A binder for this DUF3830 family protein from Clostridia must cover a chemically mixed surface. Hydrophobic helical side chains lie beside charged ones, while neighbouring strands and loops offer polar groups that need hydrogen-bond partners when buried. All structures and outcomes here are computed, with each change judged by how a prediction model rates the interface.

Target sequence: MSKSEFIMRWPEFDKQVRCRPIHHNRELFDWFMSNLPTKCVQTVTVVAGLQLYMQNVKMPKVECNWIQENQPLEYMADYPVGRFMFFMTAGYVANFTVKAGYATEPMPYPTWAEVADEDKETFVTVANAIWESLLMDKKTYHVEFFAAED

Starting binder sequence: MKFRVIKNSEVEVFKKDGKEVILETFIVEDEEGNLNQLLYIYDKNDEDSKLILVTPDGQIELN

A model of the two together, with the target as the first chain:
């Protein structure tokens, strides 16, 4: 099994994409890999822009250390579509998100993975379908995460 | 099914094609201490609303 690539798969769409570490926060990427395989339902944000939430994925216990100890942080408007972020803010439950279109928030957050460039068109297509289906049809879809084969 | 709301909503408004959809998101805790999302989704022009509990295993419509 790969230590540097996971698959994000939507069984209901029969689609999947490859996801890889970025140049920082490898510890968070490795933590996520150590908890695979996992599954959840992706929900959405609207006010922050087009992002998918991965509710009920196990969360790391060290979220405060990652913010307060100079973990590389990025603004949502600045990082590319397909980038995974660890959403943490006071008064909210921590969550993993992945950016699927324009998004912005007043604070930066730690990013830790990204959909492979060659798979971004597939990712955007599925993500928009999930986002629109939840808001217009009130329907959610499953997502699965597992380590890629070597 | 029992759960309690531990965090009140984000309220988000989406407008498309003459529709205005409101999404209210709550964080809830089940009897086993697991955190889930409760979604309340409605359109001002649509009398049908949905209250959806989202868990890792899927969605459960509550209304």
């Amino acid at each position: 099994m790969s230590k540097s690539e996971f698959i994000m798969r939507w069984p209901e769409f029969d689609k999947q994409v490859r996801c890889r570490p970025i140049h920082h926060n490898r510890e968070l990427f490795d933590w996520f890999m150590s908890n695979l395989p996992t599954k959840c339902v992706q929900t959405v944000t609207v006010v922050a822009g087009l992002q998918l939430y991965m509710q009920n994925v196990k969360m790391p216990k060290v979220e405060c250390n990652w913010i307060q100890e100079n973990q590389p942080l990025e603004y949502m408007a600045d990082y590319p579509v397909g980038r995974f972020m660890f959403f943490m803010t006071a008064g909210y439950v921590a969550n993993f998100t992945v950016k699927a279109g324009y998004a912005t928030e007043p604070m930066p957050y730690p990013t830790w993975a990204e959909v492979a460039d060659e798979d971004k068109e597939t990712f955007v297509t599925v993500a928009n379908a999930i986002w629109e289906s939840l808001l217009m049809d009130k329907k959610t879809y499953h997502v699965e995460f597992f380590a890629a084969e070597d | 099914m029992k759960f309690r709301v531990i965090k009140n909503s984000e309220v988000e408004v989406f407008k498309k094609d003459g529709k205005e959809v409101i999404l209210e998101t709550f964080i809830v805790e089940d009897e086993e201490g697991n955190l889930n999302q409760l979604l309340y989704i409605y359109d001002k022009n649509d009398e049908d609303s949905k209250l959806i509990l989202v868990t890792p295993d899927g969605q459960i419509e509550l209304n």

Each round mutates the reference, the best design so far, which is initially this 63-residue minibinder. Mutated positions always belong to the binder, and target residues are identified as such.

## Round 1: positions 7 and 14

The binder receives K to P at position 7 and F to I at position 14, both in strand 1. K7 has no stable contact, whereas F14 lies against target V46, W131, L135 and M136. The predicted outcome for binding is a decline. The variant cannot be placed reliably. Proline may disturb the strand, or isoleucine may fit the hydrophobic patch poorly.

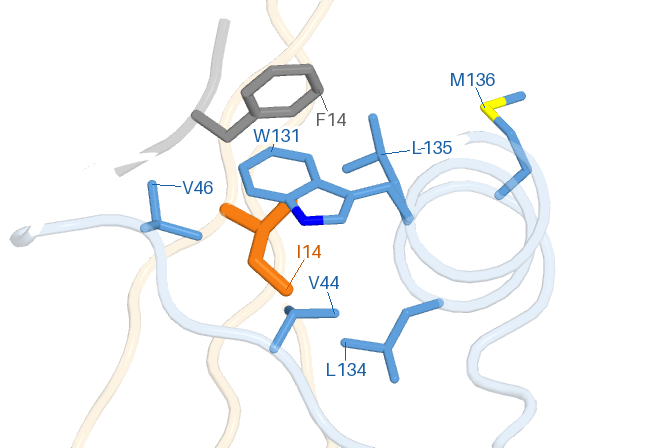
F to I at position 14 near target V46, W131 and L135, with the old side chain gray, the new one orange and target residues blue. In every panel, a dashed line is a polar contact in that particular model; the text follows the consensus of the predictions, so the two can differ.

## Round 2: positions 7, 39 and 52

The mutations are K to L at position 7, L to F at 39 and I to D at 52. L39 (strand 3) touches target L134, and I52 (strand 4) target K138. The set is a predicted loss for binding. No dependable pose emerges; extra bulk and a new charge at formerly aliphatic contacts are both possible causes.

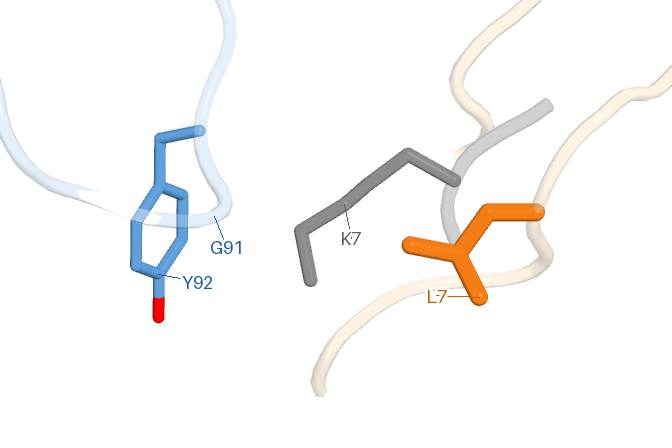
K to L at position 7, overlaid on the reference pose, with target G91 and Y92.

## Round 3: positions 10 and 16

Strand 1 takes E to Q at position 10, which lacks a steady partner, and K to R at 16, which forms a salt bridge with target E132. The binder is predicted to bind about as well as the reference. The pose shifts, neither new residue holds a contact, and binder E12 and F14 lose some of theirs. The contacts do not explain the unchanged outcome.

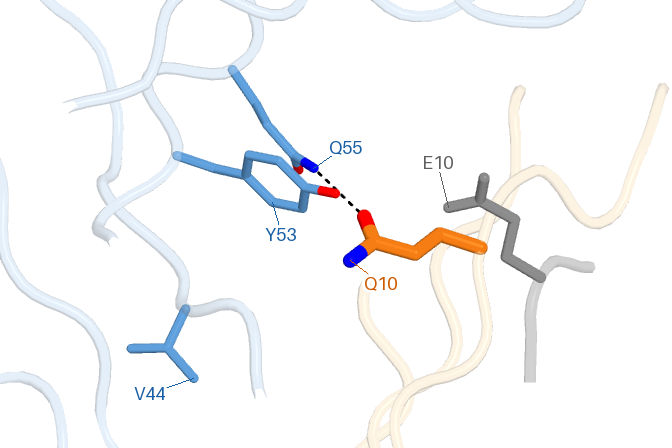
E to Q at position 10, with the old binder overlaid on the new pose, near target V44, Y53 and Q55.

## Round 4: positions 36 and 59

The binder is modified through N to Q at position 36 and Q to E at 59. N36 (strand 3) grazes target Q55 and N56; Q59 (strand 5) hydrogen-bonds to target T140, including its backbone. Predicted affinity falls. The placement is uncertain, possibly because glutamate lacks glutamine's hydrogen-bond donor.

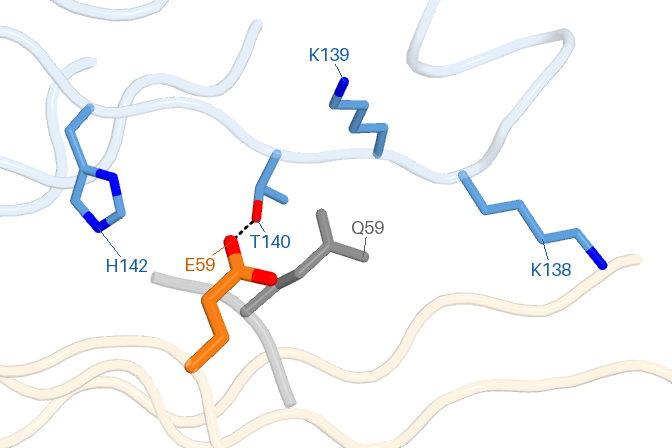
Q to E at position 59 with target K138, T140 and H142.

## Round 5: positions 23, 52 and 56

The changes are L to V at position 23, I to Q at 52 and P to R at 56. L23 (strand 2) meets target L135, I52 meets target K138, and the loop residue P56 meets target N56. The predicted result is a decline. No pose is trustworthy, though lost hydrophobic surface or a looser loop could contribute.

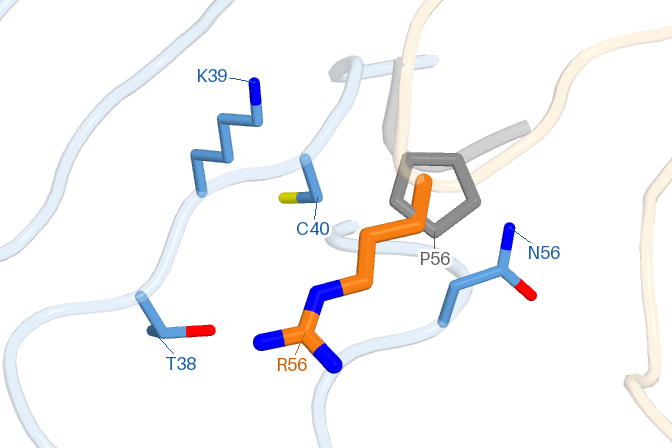
P to R at position 56, overlaid on the reference pose, with target K39 and N56.

## Round 6: positions 14 and 36

F to L at position 14 alters the contact with target V46, W131, L135 and M136, while N to D at 36 alters a marginal one with target Q55 and N56. The pair is a large predicted gain and becomes the reference. In a shifted pose, L14 nestles against target V44, W131, L134 and L135, and binder K16 and K19 reach target L135. D36 only brushes target N56. Leucine may suit this patch better than a rigid ring, although neither mutation is isolated.

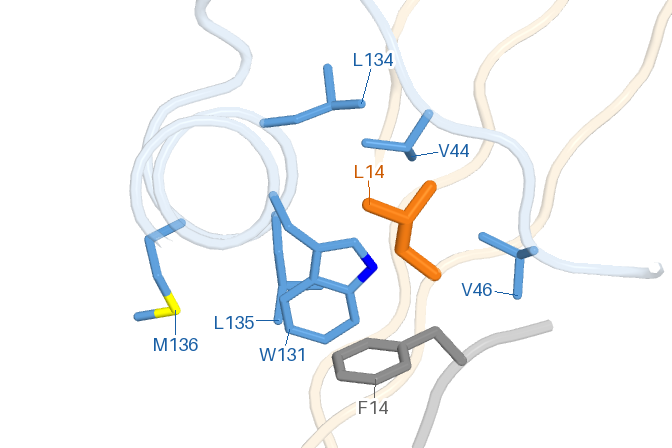
F to L at position 14 among target V44, W131, L134 and L135.

## Round 7: positions 12, 19 and 42

This round makes E to W at position 12, K to M at 19 and Y to D at 42. E12 (strand 1) touches target T45 and hydrogen-bonds to the backbone of target V46 and V47. K19 (strand 2) lies on target L135 and M136, and Y42 (strand 3) skims target K138. The variant is predicted to bind far worse. It has no reliable placement; losing the carboxylate that accepts backbone hydrogen bonds is one plausible cause.

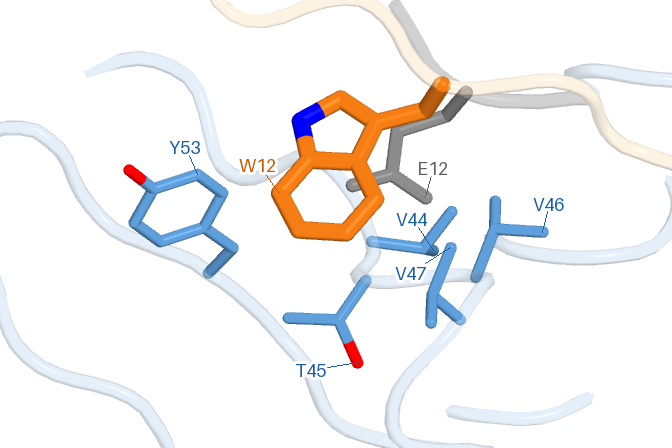
E to W at position 12 with target T45, V46 and V47.

## Round 8: positions 10, 16 and 32

E to Q at position 10 and K to R at 16 return, with E to D at loop position 32. Only K16 has steady contacts, touching target W131 and L135 and pairing with target E132. Predicted affinity rises, and all three mutations are carried forward. Q10 now rests on target Y53, R16 preserves the lysine's contacts, and D32 makes none. The contrast with round 3 may reflect the pose adopted in round 6, but a contribution from D32 cannot be excluded.

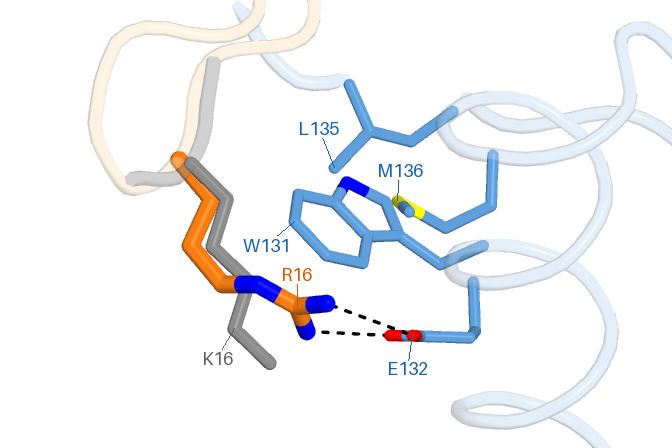
K to R at position 16 with target W131, E132 and L135.

## Round 9: positions 39, 52 and 54

The binder takes L to Q at position 39, I to R at 52 and V to K at 54. L39 now contacts target Q55, and I52 target T140. V54 (strand 4) touches target V41 and N56, with a backbone hydrogen bond to the latter. The predicted outcome is a steep decline. No credible pose remains, perhaps because polar and charged groups are costly to bury here.

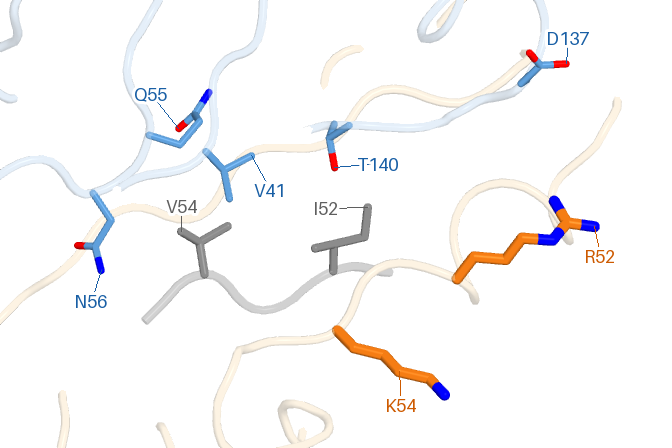
V to K at position 54 and I to R at 52, overlaid on the reference pose, with target V41, N56 and T140.

## Round 10: positions 25, 37 and 46

The mutations are T to V at position 25, Q to S at 37 and D to E at 46. T25 (strand 2) scarcely reaches target Q55. Q37 (strand 3) lies against target Q55 and N56, bonding to the latter's backbone, and the loop residue D46 pairs with target K138. The set is a predicted gain and becomes the reference. V25 settles against target Q55, while S37 keeps the hydrogen bond and E46 the salt bridge. A smaller residue at 37 may leave room for closer packing.

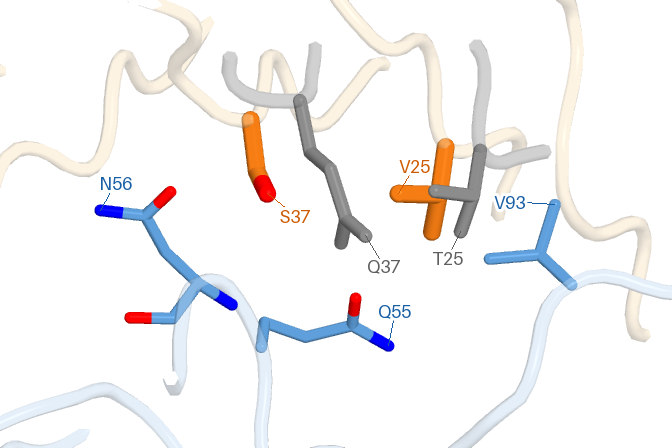
Q to S at position 37 and T to V at 25 with target Q55, N56 and V93.

## Round 11: positions 12 and 50

E to W at position 12 replaces a hydrogen-bond partner of target T45 and V46, and K to E at 50 (strand 4) replaces a contact with target K138. The variant is predicted to bind far worse. W12 covers target T45, V46 and Y53 without those bonds, and E50 touches target K138 without forming a salt bridge. Binder S37 and E46 also lose their polar links. Aromatic packing seems not to repay these losses.

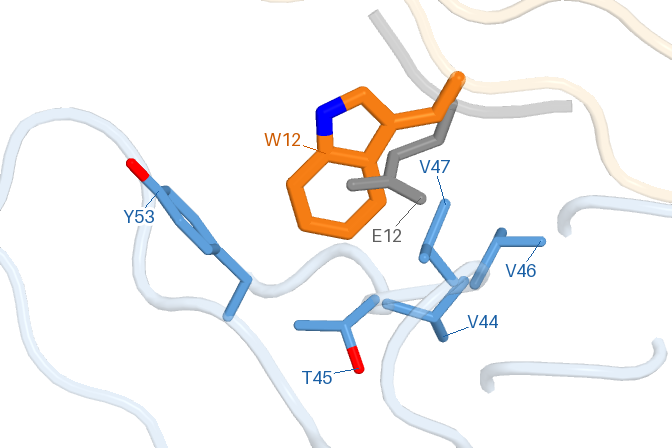
E to W at position 12 with target T45, V46 and Y53.

## Round 12: positions 27, 58 and 59

The binder is modified through I to T at position 27, G to Y at 58 and Q to E at 59. I27 (strand 2) touches target V93, and the loop residue G58 grazes target K39 and H142. Q59 lies on target V41 and hydrogen-bonds to target T140 and H142. Predicted affinity falls sharply. T27 loses its contact and Y58 adds little. E59 gives up the backbone-mediated bonds and approaches the target's E12, where repulsion is likely.

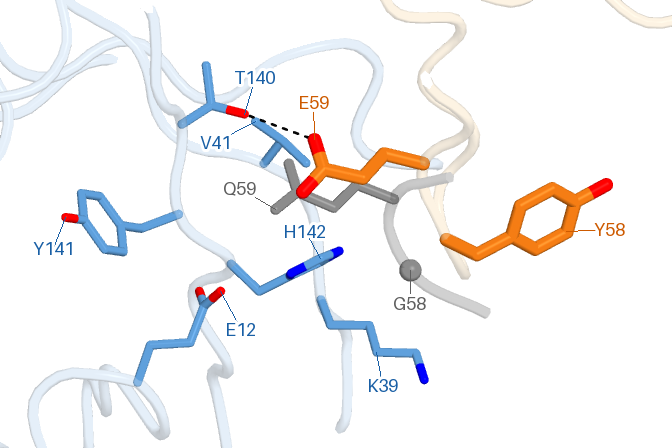
Q to E at position 59 and G to Y at 58 with target E12, T140 and H142.

## Round 13: positions 23, 37 and 59

The changes are L to V at position 23, S to M at 37 and Q to E at 59. L23 now contacts target T43, S37 bonds to the backbone of target N56, and Q59 to target T140 and H142. The predicted outcome is a large decline. V23 only skims target L134, and M37 trades its hydrogen bond for contact with target Q55, N56 and V93. E59 again loses the backbone-mediated bonds, suggesting that the amide matters.

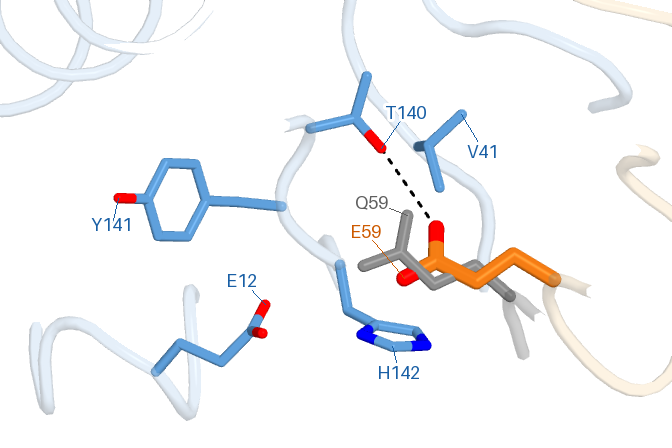
Q to E at position 59 with target V41, T140 and H142.

## Round 14: positions 19 and 23

Strand 2 takes K to M at position 19 and L to I at 23. K19 lies on target L135 and M136, near the like charge of target K138; L23 touches target T43. The pair is a large predicted loss. M19 keeps the packing and removes the charge, so the contacts there offer no explanation. I23 moves to target L134, which binder I41 no longer touches, suggesting disturbed packing.

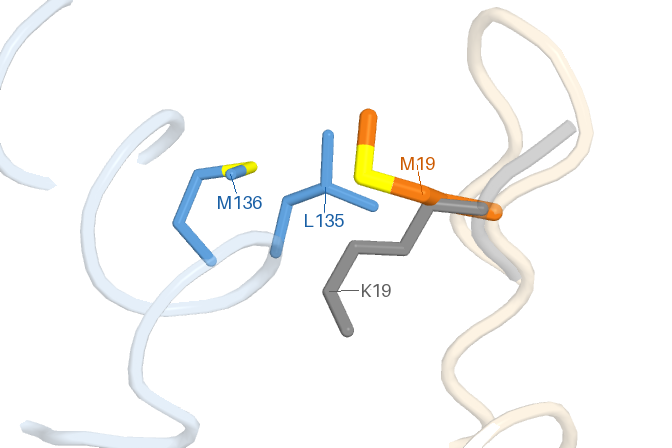
K to M at position 19 with target L135 and M136.

## Round 15: positions 12, 37 and 54

This round makes E to Q at position 12, S to Q at 37 and V to I at 54. E12 bonds to target T45 and V46, S37 and V54 bond to target N56, and V54 also touches target V41. The variant is predicted to bind far worse. Q12 keeps the backbone bond to target V46 but loses the bond to T45. Q37 and I54 retain their hydrogen bonds, yet binder V25 and L39 leave target Q55, possibly through crowding.

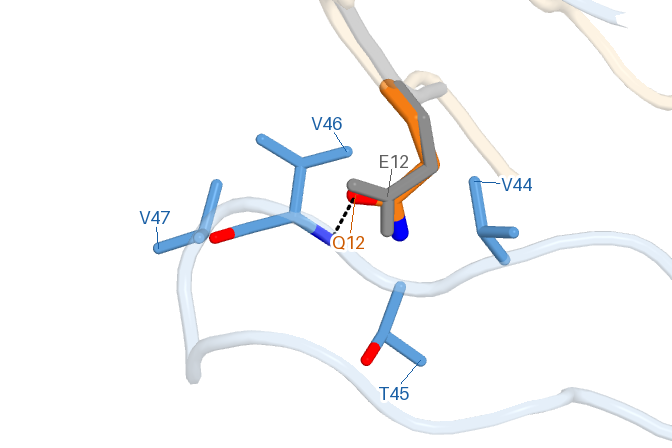
E to Q at position 12 with target T45 and V46.

## Round 16: positions 23 and 50

The binder is modified through L to I at position 23, beside target T43, and K to Y at 50, against target K138. Predicted affinity falls steeply. Y50 keeps its contact, while I23 again shifts to target L134 and binder I41 loses it. The repetition points to a poor fit for β-branching at 23, without proving it.

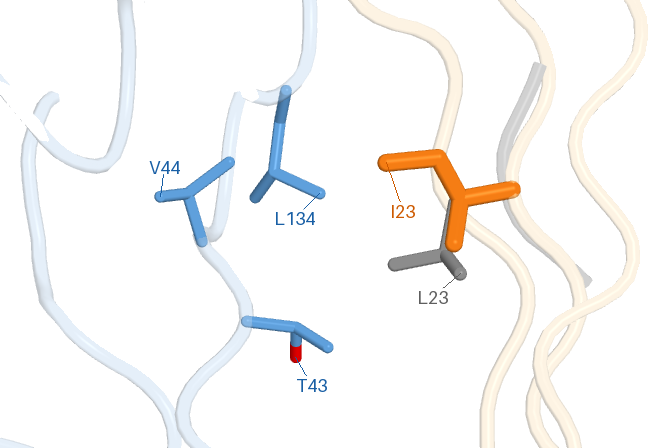
L to I at position 23 with target T43 and L134.

## Round 17: positions 7 and 54

The mutations are K to E at position 7, which now touches target V93, and V to A at 54, which contacts target V41 and N56. The predicted outcome is a decline. E7 merely brushes target T89 and A90. A54 keeps its backbone bond and target V41 but no longer packs against target N56, and binder S37 switches to target Q55. Reduced packing may be responsible.

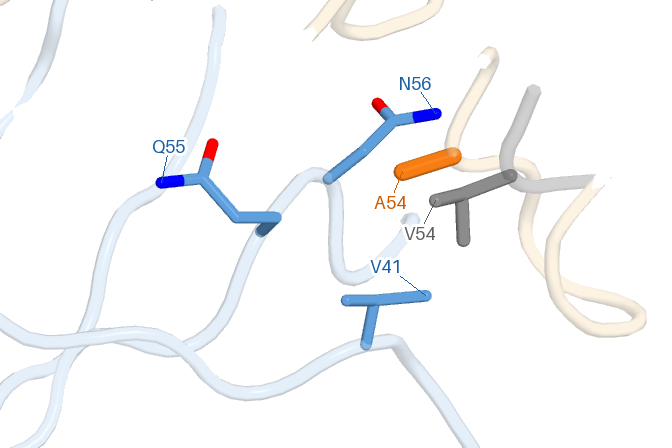
V to A at position 54 with target V41, Q55 and N56.

## The resulting design

The best design is that of round 10, which combines the mutations of rounds 6, 8 and 10. It has a confidently modelled interface and is predicted to bind far better than the start.

Final binder sequence: MKFRVIKNSQVEVLKRDGKEVILEVFIVEDEDGNLDSLLYIYDKNEEDSKLILVTPDGQIELN

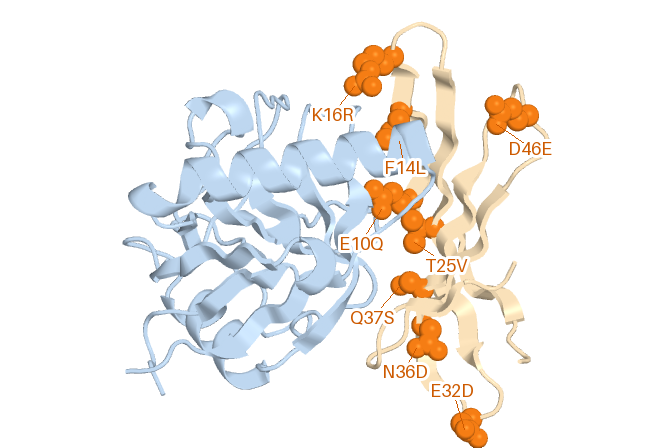
The final complex, with the target pale blue, the binder pale orange and side chains that differ from the start as orange spheres.

## What the predictions favor

Because mutations come in groups, each preference is an inference. The predictions favor leucine at binder position 14, against target V44, W131, L134 and L135, with a long basic residue at 16 pairing with target E132. They favor leucine at 23 by target T43, aliphatic residues at 25, 27 and 39 over target Q55 and V93, and valine at 54 by target V41.

The favored polar anchors are a carboxylate at 12 for target T45 and V46, a small hydrogen-bonding residue at 37 for target N56, and a neutral amide at 59 for target T140. Glutamine at 10 by target Y53 and an acid at 46 by target K138 complete the arrangement.

The predictions disfavor variants carrying tryptophan or glutamine at 12, β-branching at 23, glutamate at 59, polar residues at 52, or a change of size at 54. Extra hydrophobic bulk does not appear to compensate for lost hydrogen bonds.